# Reading a minibinder interface on a BolA family protein

The target is a BolA family transcriptional regulator from Alphaproteobacteria: MQKPIETLIRTRLTKGLDLRYLQIENQSHLHAGHKAMQGVTHAETHFVLRLWAKEFESLSLVKQQRLVYGLLKDLMPQPIHALSLKIKSELDFSG

The starting binder is a 91-residue miniprotein: SLEDFIRSLGESGFEPNDKGNKLLKSLYKILFDIYKYKKPKNEKEFEEVKKEGKEKLRKLAKEYGVSDEELEDFLEFFEEQMEIIEKFYEQ

Folding the sequences together gives this model.
Amino acid sequence: MQKPIETLIRTRLTKGLDLRYLQIENQSHLHAGHKAMQGVTHAETHFVLRLWAKEFESLSLVKQQRLVYGLLKDLMPQPIHALSLKIKSELDFSG
Amino acid sequence: SLEDFIRSLGESGFEPNDKGNKLLKSLYKILFDIYKYKKPKNEKEFEEVKKEGKEKLRKLAKEYGVSDEELEDFLEFFEEQMEIIEKFYEQ
């Protein structure tokens, strides 16, 4: 099975931002506990987003946080239980 | 979890300015304390901890030298995060 929640996150961010870099780290397996064993559809619940977008160049740190969370707010807390943002100041990760 | 969220701030490459970084870290600590320790149980308690959190942010903004205009962004962000926290308790 593909990762539908991770794909949804990627689609939302790609549509909403001019991304220079995006890496989605699906950490749900590290925090699954017994939810997956209970047959719950929320197996993809913990994510770390490493990203940089053109919009961030003119925004304060808090505005960068608000922009990203705003694109994903309706997915929290269900299915996304935890979302960590690591917004890097490096502008060229692809070289 | 909110704890993972707060931890990511310490690991990020945010370099905008020292004052804003301090206030954002404080904002996340206030959210962490609400989620982990205060654990409001009803709408009245939620409104009380939100009011207290905003007052803490106002005091810290003055201490750090964060402008009133920039403080408004932090207060709005705090409210937005509190809405997510409230939904955790509605489940």

The site includes a target helix bearing Leu61, Val62, Lys63, Gln65, Arg66, Tyr69 and Lys73, a loop containing Met76 and Pro77, and a strand from Ala82 to Lys88. All structures and binding effects here come from models, and none is an experimental finding. Each mutant is made from, and compared with, the best design so far, called the incumbent.

## The face of the target helix

The first mutant combines F14V, N21Y, Y28T and E83W. Binder Phe14 rests on target Leu61, which Asn21 grazes; binder Tyr28 hydrogen-bonds to target Gln65, and binder Glu83 pairs with target Lys73. The mutant is predicted to bind much worse. Val14 only brushes target Lys86, the other new residues make no lasting contact, and binder Leu24 loses its packing. With so much lost, no single mutation can be blamed.

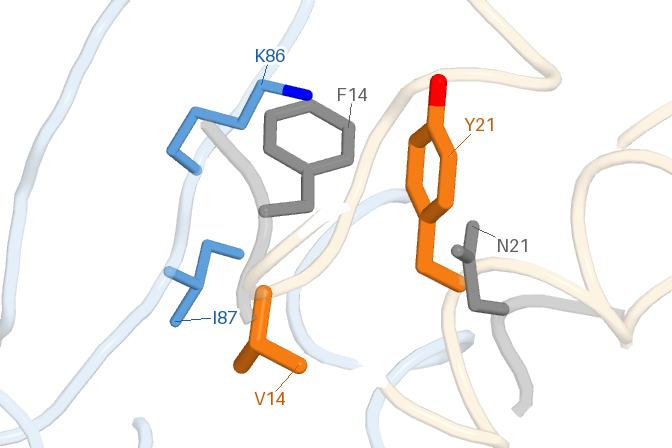
F14V and N21Y near target Lys86 and Ile87, with the old binder laid onto the new pose, old side chains gray, new ones orange and target residues blue. In every panel, a dashed line is a polar contact in that particular model; the text counts only contacts that most of the models share.

Next come S8P, F77M and E83R. Binder Ser8 skims target Ser84, Phe77 lies across target Val62, Gln65, Arg66 and Tyr69, and Glu83 again has its salt bridge. A large drop in affinity is expected. The model cannot place this binder reliably, so explanations are tentative: proline may disturb helix 1, methionine lacks the broad ring, and arginine may repel target Lys73.

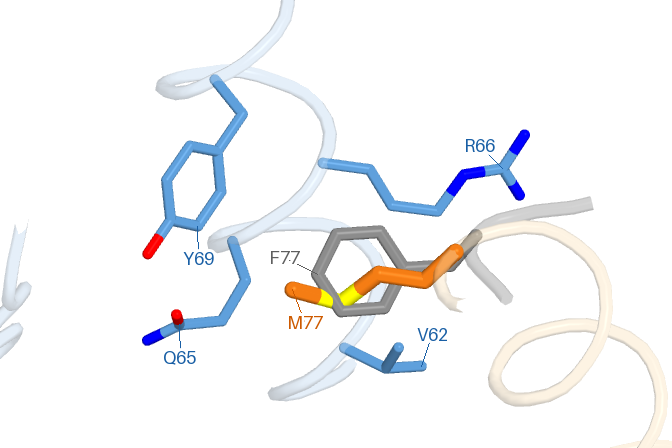
F77M with target Val62, Gln65, Arg66 and Tyr69.

F5M, F77L, E80D and I84V change that ring again, along with binder Phe5, which has no stable contact, Glu80, paired with target Arg66, and Ile84, against target Met76. Predicted binding is far worse. Leu77 retains only target Val62 and Arg66, Asp80 switches to Lys73, Val84 touches Met76 and Pro77, and Met5 grazes Ser84. The reduced coverage at position 77 is a plausible cause, though not an isolated one.

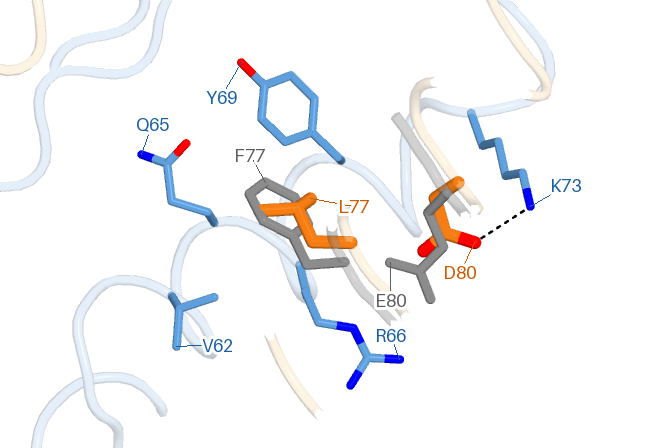
F77L and E80D with target Val62, Gln65, Arg66, Tyr69 and Lys73.

## Between the helix and the strand

S12N, N21D and F74H replace binder Ser12, which has no steady partner, Asn21, at the edge of target Leu61, and Phe74, on target Val62. This mutant is predicted to bind better and becomes the incumbent. Asn12 hydrogen-bonds to target Gln65, Tyr69 and the backbone of Leu85, while the other two positions keep their contacts. An amide linking helix to strand may help, but the three mutations share the credit.

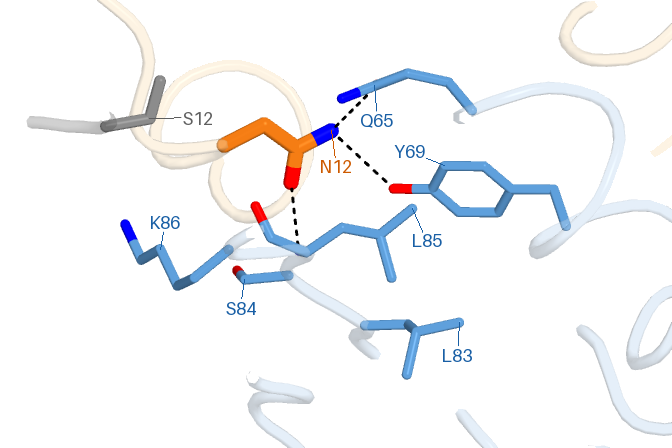
S12N with target Gln65, Tyr69 and Leu83 to Lys86, the old binder laid onto the new pose.

In I6V, V49A, E76D and Q81M, the first two binder positions lack target contacts, Glu76 pairs with target Arg66, and Gln81 barely reaches target Tyr69. The set is expected to enhance affinity, and all four are carried forward. Asp76 preserves the salt bridge, Met81 packs on Tyr69, and binder Ile84 gains contact with target Lys73. A flexible nonpolar side chain probably suits the tyrosine ring, although Met81 is not tested alone.

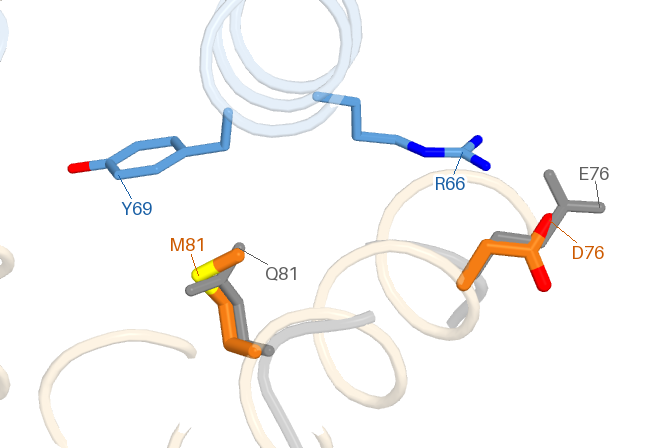
E76D and Q81M with target Arg66 and Tyr69.

N12S, D21N, H74F and D76E restore four original residues, replacing the hydrogen-bonding Asn12 and the residues on target Leu61, Val62 and Arg66. Predicted binding hardly changes, and the incumbent stays. Ser12 only brushes its neighbors, while the other contacts persist. Asn12's bonds therefore look dispensable in this setting, and the retained Met81 becomes a likelier source of the preceding gain.

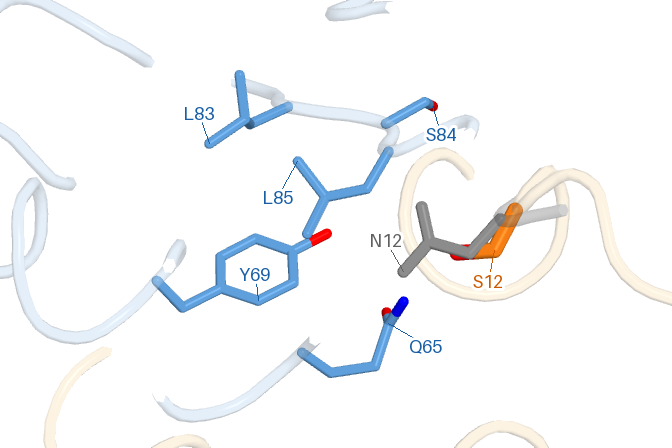
N12S with target Gln65, Tyr69 and Leu83 to Leu85.

L9I, D21Y and K87R alter binder residues lying against target Tyr69, Leu61 and Pro77, respectively. Affinity is expected to stay about level, so none is kept. Ile9 holds its contact, Tyr21 loosens, and Arg87 adds hydrogen bonds to the backbone of target Lys73 and Met76. Such bonds may do little more than replace those made with water.

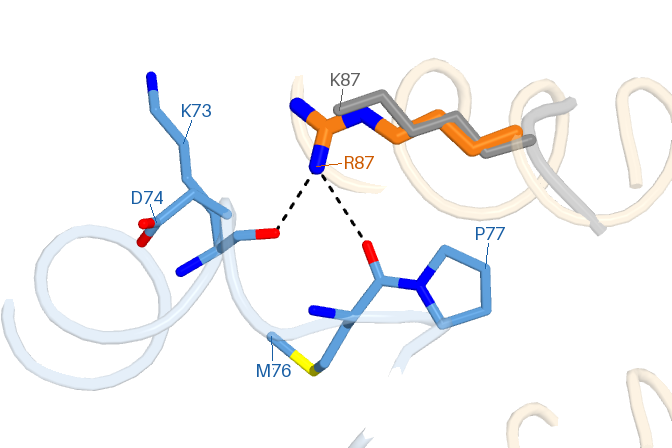
K87R with target Lys73, Asp74, Met76 and Pro77.

## Along the strand edge

E11G removes a binder side chain that hydrogen-bonds to target Ser84, from a residue whose backbone bonds to target Lys86. The mutant is predicted to bind about as well as the incumbent, which remains. Gly11 keeps the backbone bond, suggesting that the side chain contributes little.

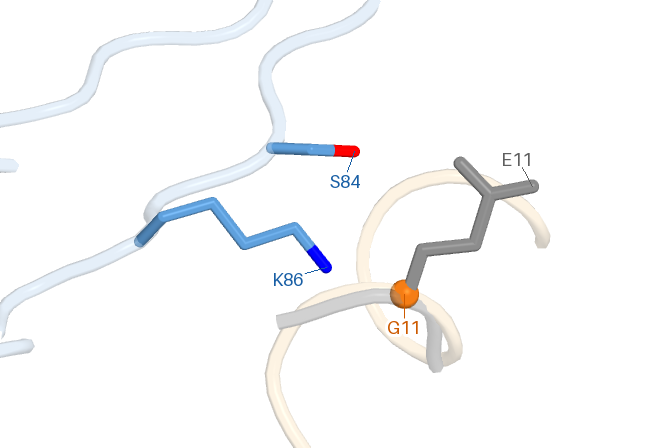
E11G with target Ser84 and Lys86.

G13D adds a side chain where binder Gly13 pairs, backbone to backbone, with target Leu85 and Ile87. This single mutation is expected to enhance affinity and gives a new incumbent. Asp13 preserves the pairing, lies against target Lys86 and Lys88, and forms a salt bridge with Lys88; binder Glu15 also gains contact with target Ser89. A negative charge between two lysines is the likely benefit.

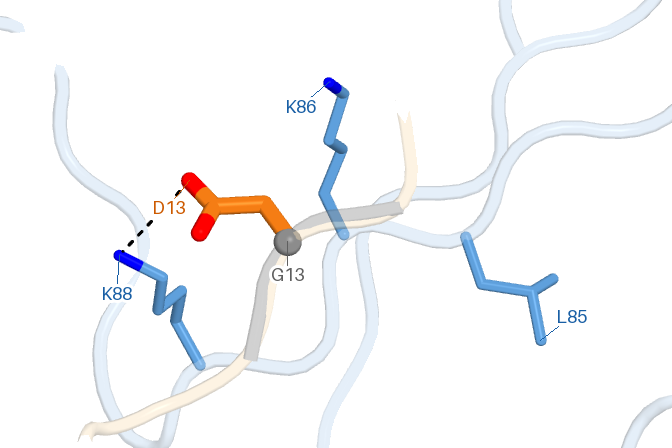
G13D with target Leu85, Lys86 and Lys88.

## Polar contacts on either side of the site

E80R reverses the charge of binder Glu80, a salt-bridge partner of target Arg66. No real change in binding is predicted, and Glu80 stays. Arg80 packs against Arg66 despite their like charges, and binder Asp73 loses its own bridge to that residue. New contacts from binder Gln91 to target Pro77 and Gln78 may compensate, or these bridges may simply be worth little.

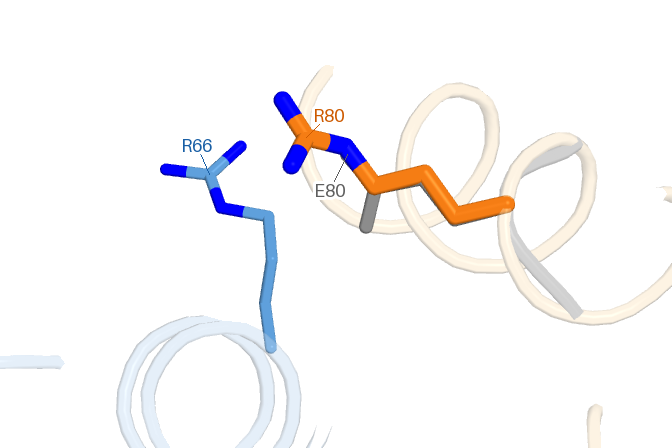
E80R with target Arg66.

S8A deletes the hydroxyl of binder Ser8, which now sits on target Ala82 and Leu83 and hydrogen-bonds to the Leu83 backbone. Expected affinity is similar, and the mutation is not adopted. Ala8 keeps the packing and a backbone bond to target Ser84, so a snug fit may matter more than the hydroxyl.

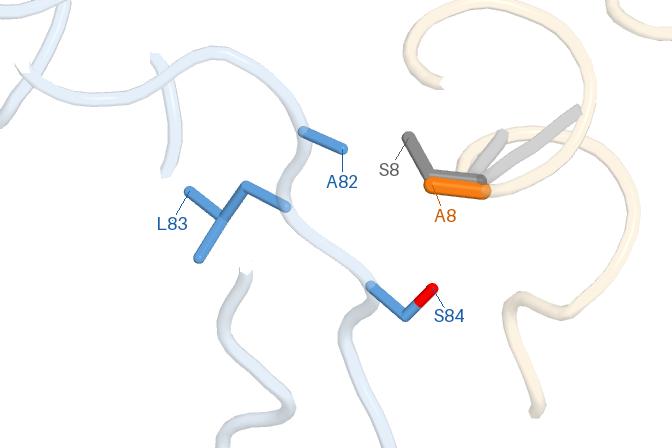
S8A with target Ala82, Leu83 and Ser84.

## The methionine and proline patch

F88R replaces the binder ring that rests on target Pro77. The mutant is predicted to bind worse and is set aside. Arg88 still touches the proline, while binder Ile84 trades target Lys73 for Pro77. Proline rings pack well against aromatic faces, which a charged, flexible side chain probably imitates poorly.

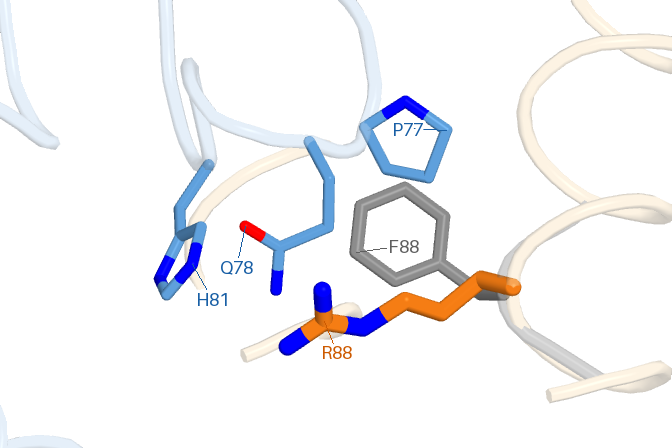
F88R with target Pro77, Gln78 and His81.

I84R changes the binder residue nestled against target Lys73 and Met76. It is expected to reduce affinity, so isoleucine remains. Arg84 keeps Met76 and hydrogen-bonds to the backbone of target Tyr69, but the packing on Lys73 disappears, as does that lysine's salt bridge with binder Glu83. A positive charge seems ill suited to a nonpolar patch bordered by lysine.

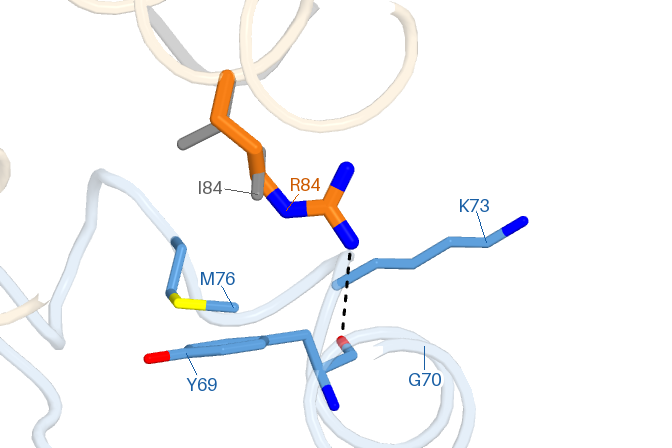
I84R with target Tyr69, Gly70, Lys73 and Met76.

## The strand and its helical neighbors

D13T, Y28L and E80D alter the binder's partners for target Lys88, Gln65 and Arg66, respectively. Worse binding is predicted, and the incumbent holds. Thr13 keeps the backbone pairing but loses the salt bridge, and Leu28 makes no stable contact. Asp80 bridges to both target Arg66 and Lys73, apparently without making up for those losses.

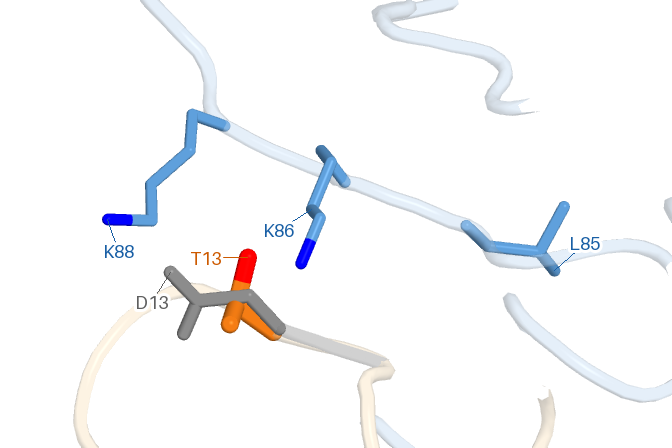
D13T with target Leu85, Lys86 and Lys88.

E11Q, Y28H, E80Y and F88I affect binder residues that meet target Ser84 and Lys86, Gln65, Arg66 and Pro77, in that order. Together they are expected to reduce affinity greatly and are discarded. His28 and Ile88 keep their partners, and Tyr80 spreads along the target helix, but Gln11 loses its hydrogen bonds and binder Glu15 and Asn17 lose packing. The bulky tyrosine may shift the binder and loosen its hold on the strand, though the cause is not isolated.

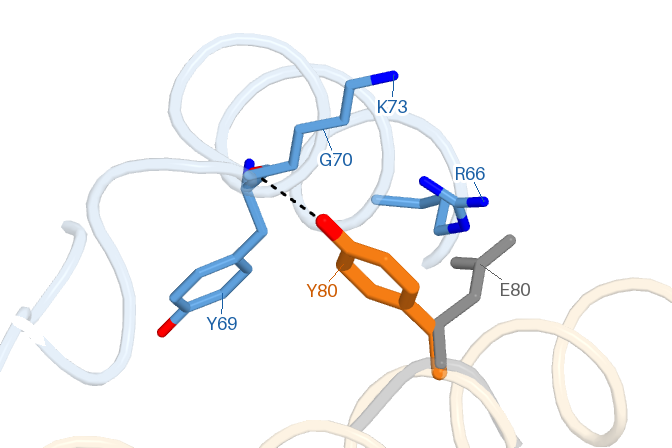
E80Y with target Arg66, Tyr69, Gly70 and Lys73.

N12L puts a nonpolar side chain where binder Asn12 bonds to target Gln65, Tyr69 and Leu85. This mutant is predicted to bind worse and is not retained. Leu12 makes only glancing contact, and neighboring Asp13 loses its backbone pairing with the strand. Since serine is tolerated earlier, the likely problem is nonpolar bulk displacing the loop, more than the missing amide.

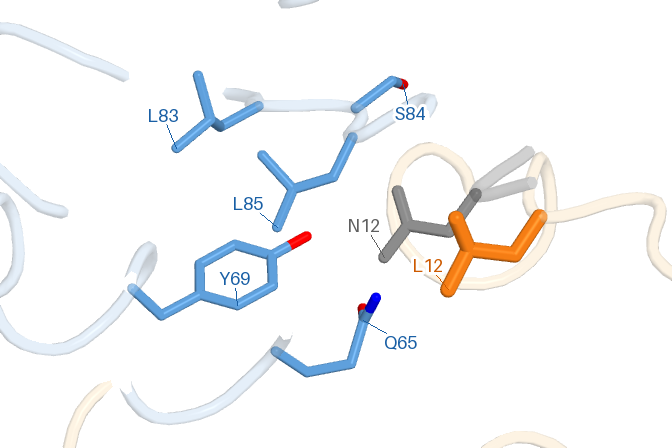
N12L with target Gln65, Tyr69 and Leu83 to Leu85.

E11K, D13G and H74N replace binder side chains that contact target Ser84, the Lys86 and Lys88 pair, and Val62. Predicted binding is roughly unchanged, leaving the incumbent in place. Lys11 and Gly13 keep their backbone bonds, and Asn74 still touches Val62. The contacts do not explain why losing Asp13 carries no net cost here, so its benefit may depend on context.

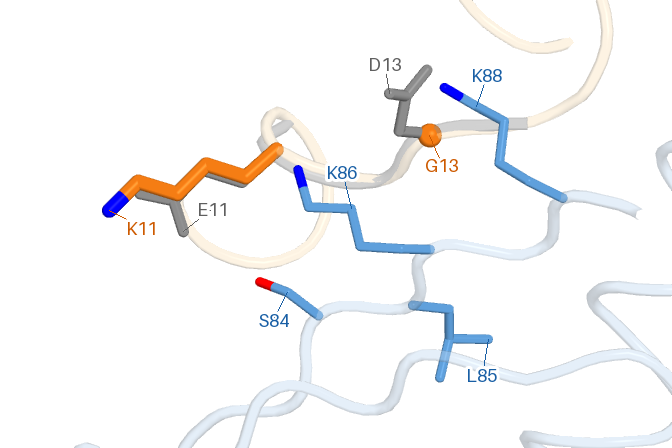
D13G and E11K with target Ser84 to Lys86 and Lys88.

S8N, H74N and I84A change binder Ser8 on target Ala82 and Leu83, His74 on Val62, and Ile84 on Lys73 and Met76. The combination is expected to reduce affinity and is not kept. Asn8 bonds to target Ser84 but leaves Leu83, Asn74 holds its contact, and Ala84 no longer reaches the target. Because Asn74 appears in the preceding neutral mutant, suspicion falls on positions 8 and 84.

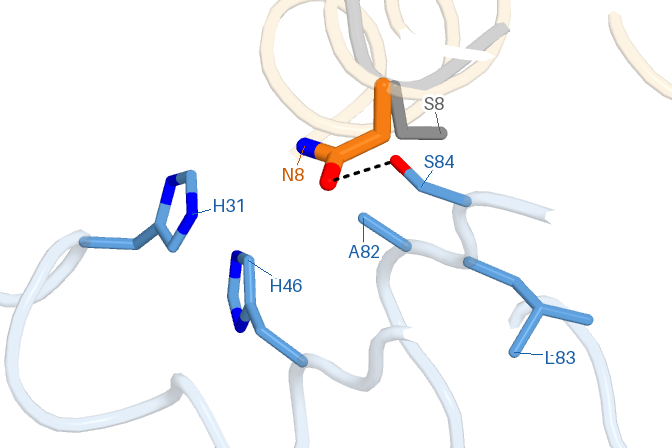
S8N with target His31, His46 and Ala82 to Ser84.

## The whole interface

The best design is the incumbent established by G13D, which also carries I6V, S12N, N21D, V49A, F74H, E76D and Q81M. It is predicted to bind much better than the start, with a confidently modeled interface.

Its sequence is: SLEDFVRSLGENDFEPNDKGDKLLKSLYKILFDIYKYKKPKNEKEFEEAKKEGKEKLRKLAKEYGVSDEELEDHLDFFEEMMEIIEKFYEQ

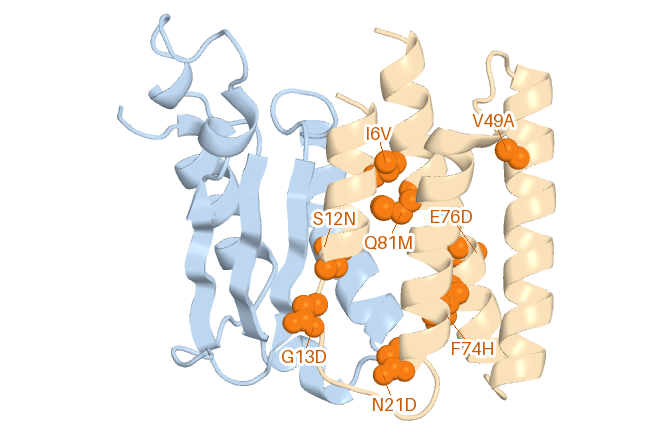
The final complex, with the target pale blue, the binder pale orange and side chains that differ from the start as orange spheres.

The predictions favor a binder that covers the target's helix and loop with nonpolar side chains. Single mutations support Ile84 on target Met76 and Phe88 on target Pro77 over arginine. Combined mutations suggest, less firmly, an aromatic ring at binder position 77, methionine at 81 against target Tyr69, and retention of Phe14 on target Leu61 and Tyr28 beside target Gln65.

Along the target strand, the predictions favor intact backbone pairing from binder positions 11 to 15, a small residue at 8, a compact polar one at 12 and, in some settings, aspartate at 13 beside target Lys88. Positions 11 and 74 look permissive, and the charge at 80 seems to matter little. The changes to avoid are those that strip nonpolar cover, put arginine on the methionine and proline patch, or push the binder loop off the strand.